The target is the ribosome maturation factor RimM from Gammaproteobacteria.

Target sequence: MGRLGAARGLKGWLRVKSFADPPEQLENYRTWNLLVNDQCREMTLRRFRTTPRGLECLLDGVETRDAAEALRGAEIRVNRADLPPAGENEWYWADLEGLDVLNLEGRLLGRVHGLMATGANDVLIVQGERRRLIPFVQGSRVREIDLQARQLIVDWDPAD

Starting minibinder sequence: DSAEILWYSKQINSDGEPVYTVLYRVTDEDGNSATIVRWFSSKEEVERYFLDRYGFRFDDSNLQ

Predicted complex (target, then binder):
């Protein structure tokens, strides 16, 4: 689906040659499989931008020019099952894991660690100072999922 | 693409309305997979979604 070019700047940005049609469609794939010197690495697309000089991307964990240059020339492959951002009422689990979980007052309760069926309630496993099991029910305990802010808002008393 | 339901449940929200939660894995022709959680408002929506999108009949008799 494309190829990584030279590093751009000092913060890990890379030029992208996209073979997608239209070229910007490559941004819709969150997970890129990079082939570098016959070795394959899975990497997450963090940001993607169009500039007057072409397309550029920022990959998760690539934060320096040296790290970016190590990826120069990599072939970009994408999974056909990797769809554009999830639609209404659905989420890729990989996007939920590790989100900060805040209550309605803005207090941090922990981070998302898992989802578990309990027979009575399906629960979101939230790991902070202690493990909390919060019913994963839209319009009840789970009030907002904001992937851009990387936050999940719950109606939950910190004492519980 | 194919889908495998990992678990499925029904819960009642604070307005007294049912919420169906389905956790499923989608696998493409090359064997790549992703796990998705999705909320539905009825069992009929679950059945329609999986039949329309993945071509199989939802059967909750096989889930715990």
């Amino acid at each position: 689906m494309g190829r990584l070019g030279a590093a751009r700047g000092l913060k890990g940005w890379l030029r992208v040659k996209s073979f997608a049609d239209p070229p910007e469609q490559l941004e819709n794939y969150r997970t890129w499989n990079l082939l570098v010197n016959d070795q394959c690495r899975e990497m997450t697309l963090r940001r993607f931008r169009t500039t007057p000089r072409g397309l550029e991307c920022l990959l998760d964990g690539v934060e320096t020019r040296d790290a970016a240059e190590a990826l120069r020339g990599a072939e970009i492959r994408v999974n056909r099952a990797d769809l554009p951002p999830a639609g209404e009422n659905e989420w890729y689990w990989a996007d939920l894991e590790g989100l900060d979980v805040l209550n309605l007052e803005g207090r941090l309760l922990g981070r998302v660690h898992g989802l578990m069926a309990t027979g009575a309630n399906d629960v979101l496993i939230v790991q902070g100072e202690r493990r909390r099991l919060i019913p994963f029910v839209q319009g009840s305990r789970v009030r907002e999922i904001d992937l851009q802010a990387r936050q999940l808002i719950v109606d939950w008393d910190p004492a519980d | 693409d194919s889908a495998e339901i990992l678990w499925y449940s029904k819960q009642i929200n604070s307005d007294g309305e049912p919420v169906y939660t389905v956790l499923y894995r989608v696998t493409d022709e090359d064997g790549n997979s992703a796990t998705i959680v999705r909320w539905f408002s009825s069992k009929e929506e679950v059945e329609r979604y999986f039949l329309d999108r993945y071509g199989f009949r939802f059967d909750d008799s096989n889930l715990q």

Every structure and change in binding below is a computed prediction, plausible but never measured.

## Variant 1: Trp39Ile

Problem: The reference, meaning the best design so far, is initially the starting binder. Its Trp39, in strand 3, packs against target Trp91, Phe136, Val137, Gln138 and Val142, and hydrogen-bonds to the backbones of Asn89 and Phe136. With Trp39Ile, would you predict a stronger or weaker binder?

Solution: Weaker, in the prediction, with no reliable bound pose. Isoleucine is hydrophobic, but probably cannot cover this patch as an aromatic ring does.

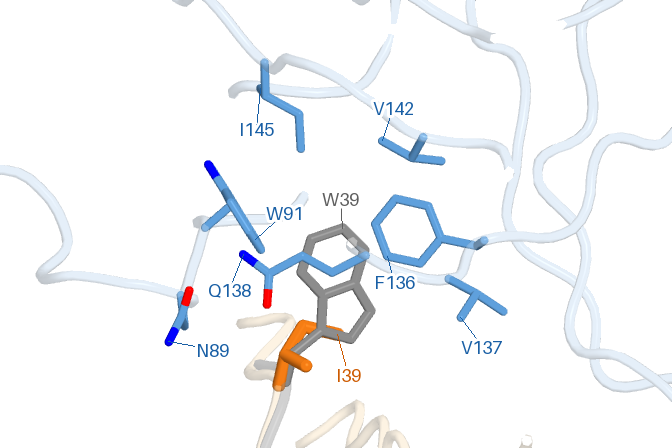
Trp39Ile, with the old side chain gray, the new one orange, and target residues including Trp91 and Phe136 blue. Each close-up shows one of several predicted models, with close polar atoms joined by dashes; only those that persist from model to model count as bonds in the text.

## Variant 2: Trp39His

Problem: Trp39His offers a different ring to the same target patch around Trp91 and Phe136. Does it favour binding or disfavour it?

Solution: It is predicted to disfavour it, and the binder's placement becomes uncertain. Histidine is likely too small and polar for these mostly nonpolar neighbours.

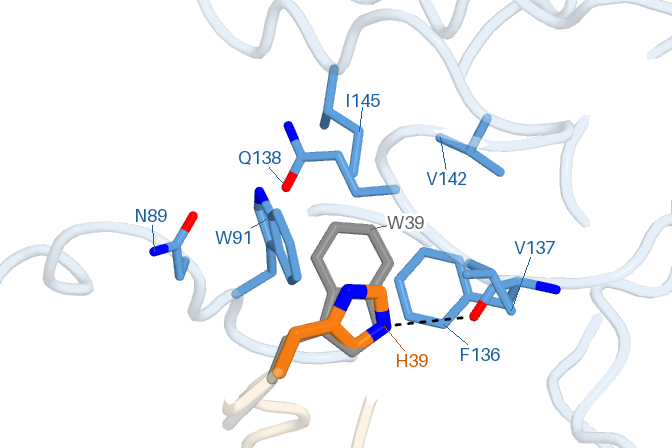
Trp39His beside target Trp91, Phe136 and Val142.

## Variant 3: Asp1Leu

Problem: Asp1, at the binder's amino terminus, has no steady target contact. Relative to the reference, would Asp1Leu be expected to raise or lower binding?

Solution: Neither; predicted binding is about unchanged, so the edit is set aside. Leu1 meets target Pro84, binder Gln11 gains a hydrogen bond to target Asp122, and binder Tyr49 and Arg53 engage target Glu90. These additions bring no evident benefit.

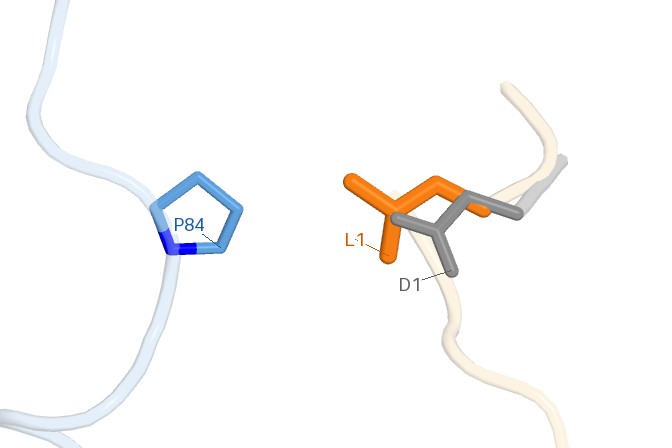
Asp1Leu beside target Pro84.

## Variant 4: Asp28Gly/Val37Thr/Trp39His

Problem: Binder Asp28, in strand 2, hydrogen-bonds to the backbone of target Arg80. Binder Val37, near Trp39 in strand 3, pairs its backbone with target Trp91 and contacts Leu115 and Phe136. Would Asp28Gly/Val37Thr/Trp39His make a stronger or weaker binder?

Solution: Weaker, as modelled, and without a dependable pose. Trp39His is already unfavourable alone. Threonine adds polarity at a hydrophobic contact and glycine may loosen the strand, but neither effect is isolated.

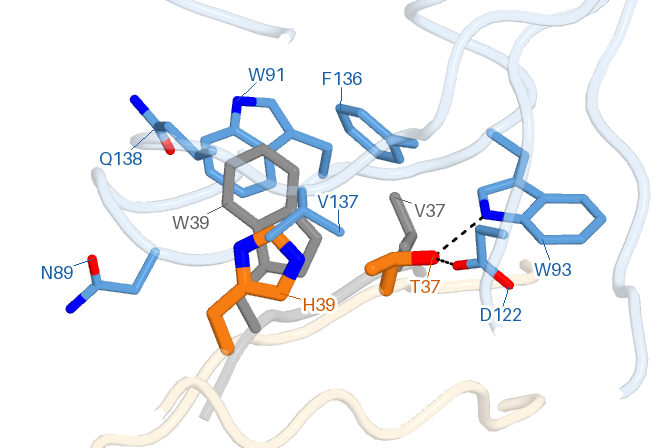
Trp39His and Val37Thr near target Trp91, Trp93 and Phe136.

## Variant 5: Asn13Gln/Tyr24Phe/Arg38Glu

Problem: Binder Asn13, in strand 1, brushes the target's Val137 to Ser140 loop. Target Glu90 lightly contacts binder Tyr24 in strand 2 and forms a salt bridge with binder Arg38 in strand 3. Does Asn13Gln/Tyr24Phe/Arg38Glu favour binding or disfavour it?

Solution: Disfavours it, according to the prediction, which finds no convincing pose. Repulsion between binder Glu38 and target Glu90 is a plausible cause, though the other edits may contribute.

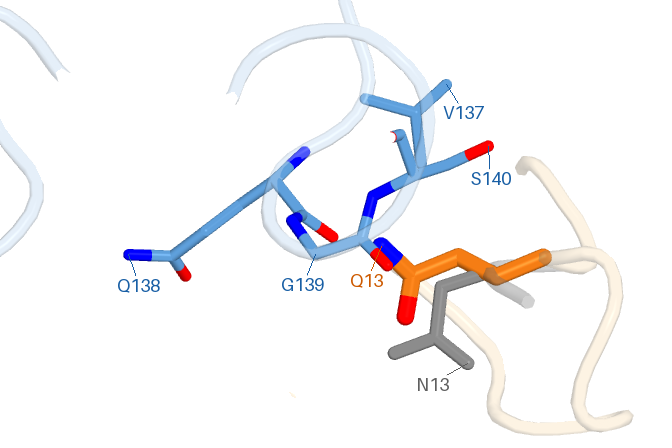
Asn13Gln beside target Val137, Gln138, Gly139 and Ser140.

## Variant 6: Thr35Pro

Problem: Binder Thr35, in strand 3, rests against target Trp93, and their backbones share a hydrogen bond. Should Thr35Pro raise or lower binding?

Solution: It is expected to raise it, and this variant becomes the reference. Pro35 keeps both contacts, since proline lacks an amide hydrogen but can still accept a bond through its carbonyl. Binder Gln11 gains a bond to target Asp122, and binder Asn13 and Ser14 add contacts with target Gly139, while binder Trp39 loses its bond to target Phe136. Proline's rigidity may hold the strand in a suitable shape.

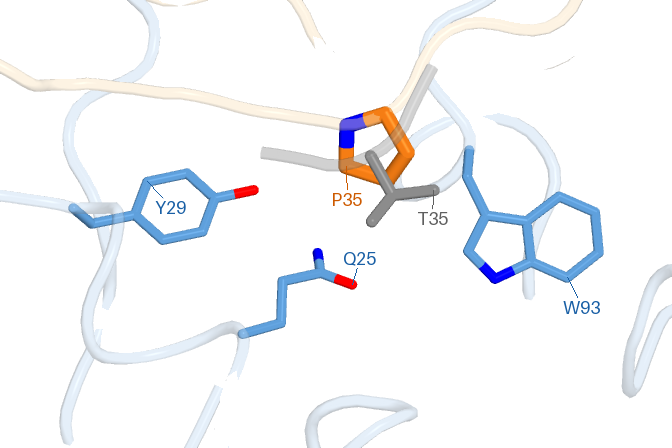
Thr35Pro with target Gln25, Tyr29 and Trp93.

## Variant 7: Trp7Met/Ser14Asn/Arg38Lys

Problem: Binder Trp7, in strand 1, lies against target Leu115, Ala117 and Asp122. The binder's loop residue Ser14 bonds to target Gly139, and its Arg38 to target Glu90 and the Glu88 backbone. Would you call Trp7Met/Ser14Asn/Arg38Lys a stronger or weaker binder?

Solution: Stronger, by prediction, and all three edits carry forward. Met7 keeps tryptophan's partners, Asn14 adds packing against target Ser140, and Lys38 still contacts both glutamates, without the salt bridge. Some contacts elsewhere disappear, including binder Val37 against target Leu115. The loop may fit better, but no single edit can take the credit.

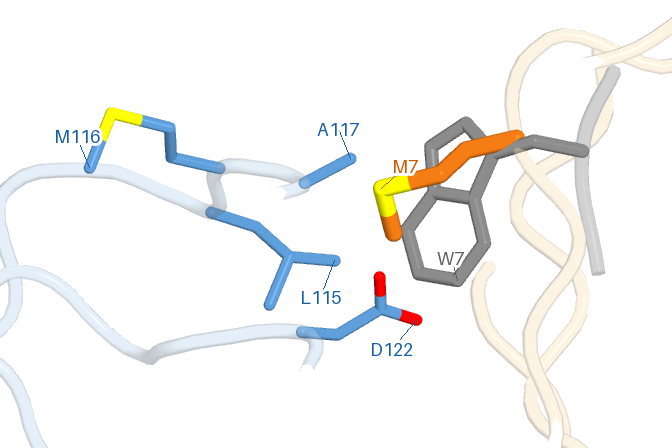
Trp7Met with target Leu115, Met116, Ala117 and Asp122.

## Variant 8: Ile36Tyr

Problem: Binder Ile36, in strand 3, sits against target Glu90 and Tyr92. Does Ile36Tyr favour binding or disfavour it?

Solution: Favours it, as computed, giving a new reference. Tyr36 keeps both partners and reaches target Pro84, packing against it and hydrogen-bonding to its backbone. Binder Val26 also meets Pro84, while binder Ala34 leaves target Tyr92. The long, hydroxyl-tipped side chain probably spans a gap that isoleucine cannot.

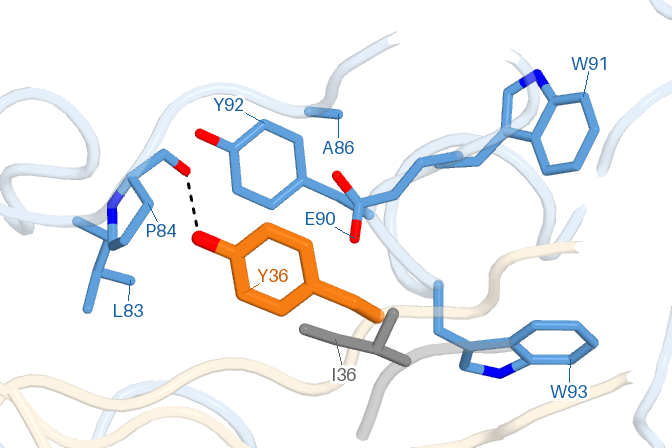
Ile36Tyr among target Pro84, Glu90 and Tyr92.

## Variant 9: Lys38Glu

Problem: Binder Lys38 bonds to the backbone of target Glu88 and lies along Glu90. Relative to the reference, would Lys38Glu raise or lower binding?

Solution: Predicted binding falls sharply, and no trustworthy pose remains. Arginine and lysine both suit this acidic stretch, whereas glutamate is probably repelled, and its side chain cannot donate a hydrogen bond to a backbone carbonyl.

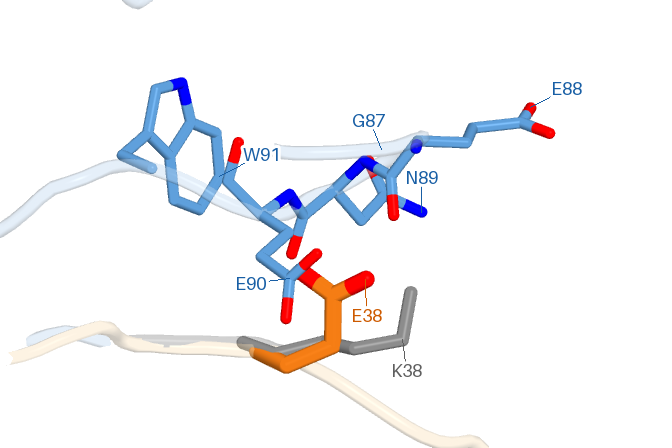
Lys38Glu facing target Glu88, Asn89 and Glu90.

## Variant 10: Tyr36Lys

Problem: Binder Tyr36 touches target Pro84, Tyr92 and the acidic Glu90. If Tyr36Lys were made, would the binder be stronger or weaker?

Solution: Weaker, the prediction says, so tyrosine stays. Lys36 forms a salt bridge with target Glu90 and still touches Tyr92, but loses both the packing and the hydrogen bond at Pro84. The charge pair apparently cannot replace them.

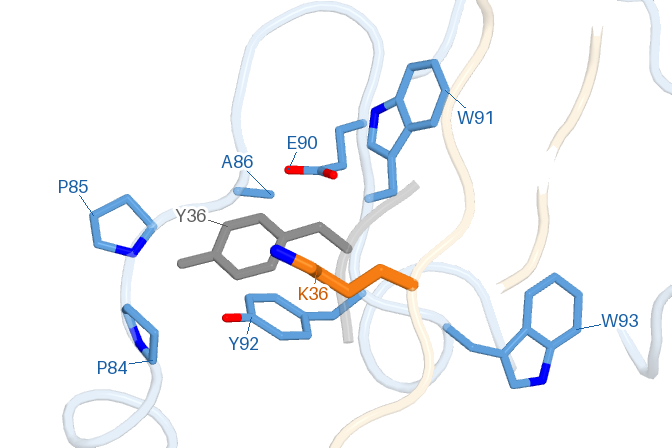
Tyr36Lys among target Pro84, Glu90 and Tyr92.

## Variant 11: Asp1Leu/Ile12Glu

Problem: In the current reference, binder Asp1 rests on target Pro84, while binder Ile12, in strand 1, only grazes target Val137. Does Asp1Leu/Ile12Glu favour binding or disfavour it?

Solution: It is predicted to favour it, and both edits join the reference. Each position keeps its partner, and binder Gly31 and Asn32 lose hydrogen bonds to target Thr31, so the contacts do not explain the gain. Asp1Leu alone is neutral in variant 3, but the background has since changed, so Ile12Glu cannot simply be credited.

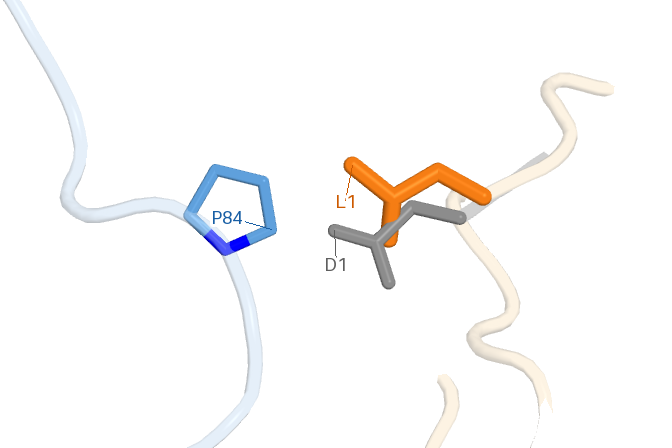
Asp1Leu next to target Pro84.

## Variant 12: Asn14Gln/Thr21Arg

Problem: Binder Asn14 hydrogen-bonds to target Gly139 and Ser140, and binder Thr21, in strand 2, contacts target Phe136. Would you expect Asn14Gln/Thr21Arg to raise or lower binding?

Solution: Lower it, by a large predicted margin, with the binder no longer confidently placed. A bulky, charged arginine may fit poorly against Phe136, and the longer glutamine may disturb the loop's bonds. The two effects cannot be separated.

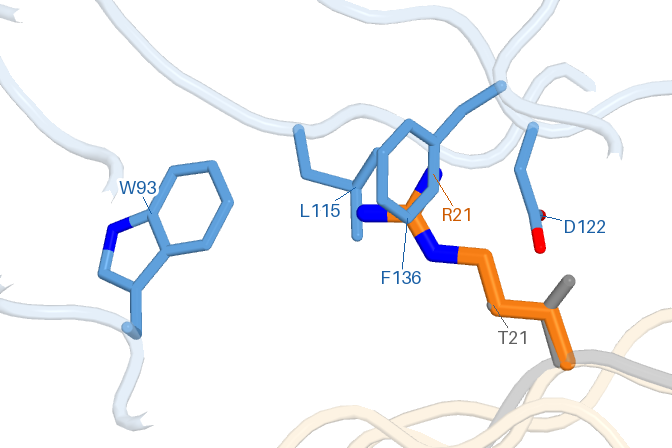
Thr21Arg near target Trp93, Leu115, Asp122 and Phe136.

## Variant 13: Gln64Asn

Problem: Gln64, at the binder's carboxyl terminus, makes only glancing contact with target Ala117. Would Gln64Asn give a stronger or weaker binder?

Solution: Neither; modelled binding is comparable, and the reference stands. Asn64 is just as peripheral, so shortening this amide probably matters little.

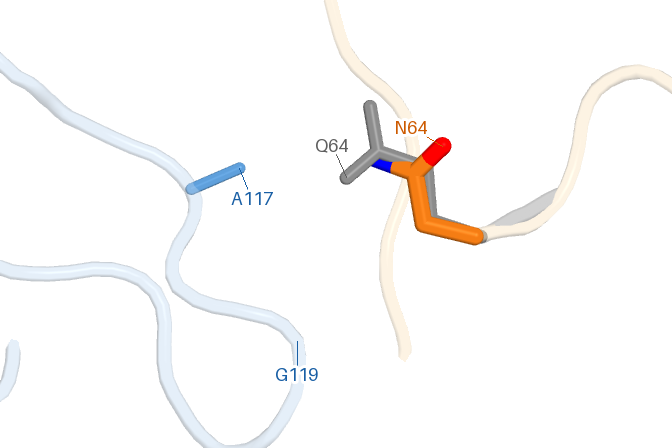
Gln64Asn near target Ala117 and Gly119.

## Variant 14: Ser9Thr/Leu23Ser/Arg53Lys

Problem: Binder Ser9, in strand 1, hydrogen-bonds to target Asp122. The binder's Leu23, in strand 2, has no steady partner, and its helical Arg53 skims target Pro84 and Pro85. Does Ser9Thr/Leu23Ser/Arg53Lys favour binding or disfavour it?

Solution: Neither, it seems from the prediction, and the edits are dropped. Thr9 loses the bond to target Asp122, but Ser23 supplies one and meets target Trp93, while Lys53 settles against target Pro84. Gains and losses may cancel.

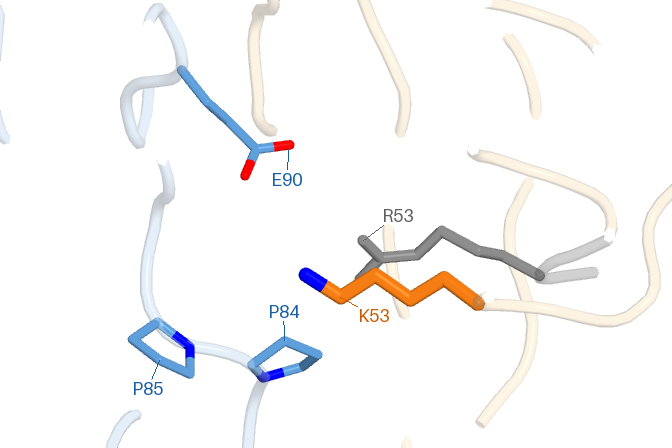
Arg53Lys near target Pro84, Pro85 and Glu90.

## Variant 15: Gln11Gly/Asp28Asn/Trp39Phe

Problem: Binder Gln11, in strand 1, contacts target Asn121, Asp122 and Val137. Binder Asp28 now touches target Leu83 near the like-charged Asp82, and binder Trp39 covers its hydrophobic patch. Should Gln11Gly/Asp28Asn/Trp39Phe raise or lower binding?

Solution: Neither; binding is expected to stay similar, and the reference is retained. Gly11 gives up most contact, Asn28 bonds to the backbone of target Asp82, and Phe39 keeps tryptophan's partners except target Val142. A nonpolar aromatic ring seems to serve where isoleucine and histidine do not, although the accompanying edits could mask a cost.

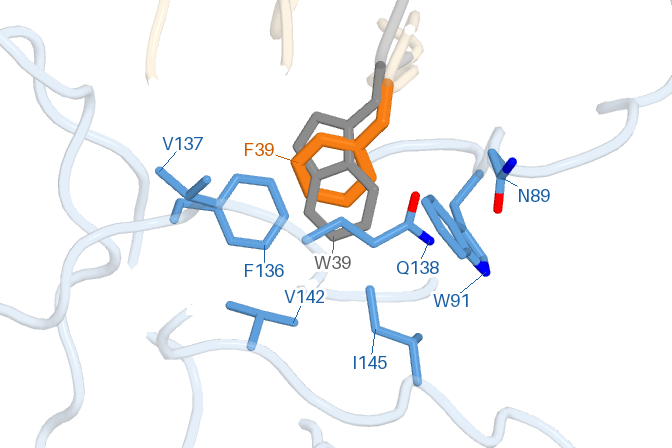
Trp39Phe beside target Trp91, Phe136 and Val142.

## Variant 16: Gln11Met

Problem: Besides packing against target Asn121, Asp122 and Val137, binder Gln11 hydrogen-bonds to the Asp122 backbone. Would Gln11Met make a stronger or weaker binder?

Solution: Neither; computed binding is comparable, so glutamine remains. Met11 keeps the packing without the hydrogen bond, suggesting that this bond is dispensable.

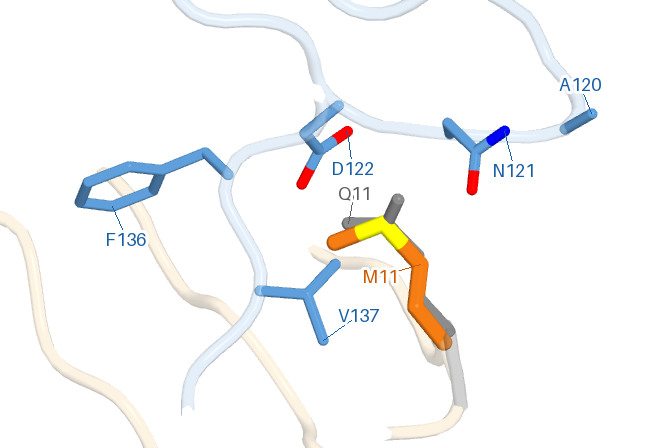
Gln11Met with target Asn121, Asp122 and Val137.

## What the predictions favour

The best design overall is variant 11, predicted to bind far better than the start. It carries Asp1Leu/Trp7Met/Ile12Glu/Ser14Asn/Thr35Pro/Ile36Tyr/Arg38Lys.

Final sequence: LSAEILMYSKQENNDGEPVYTVLYRVTDEDGNSAPYVKWFSSKEEVERYFLDRYGFRFDDSNLQ

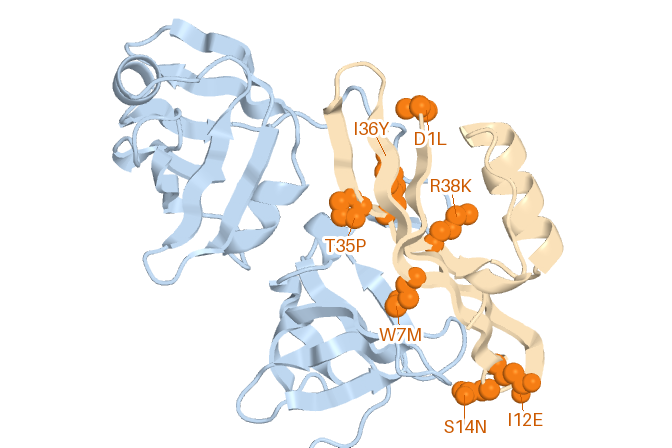
The final complex, with the target pale blue, the binder pale orange, and side chains that differ from the start as orange spheres.

The predictions favour a binder whose strand 3 pairs with the target backbone at Asn89, Trp91 and Trp93. Along that strand they prefer proline at 35, a tyrosine at 36 that reaches target Pro84, and a positive residue at 38 beside target Glu88 and Glu90. Binder Val37 and a large hydrophobic aromatic at 39, tryptophan or perhaps phenylalanine, cover target Trp91 and Phe136. Binder Met7, Ser9, Gln11 and Asn14 add contacts around target Asp122 and Gly139, where there appears to be more freedom.

The predictions argue against glutamate at binder position 38, isoleucine or histidine at 39, lysine in place of Tyr36, and arginine at 21 combined with glutamine at 14.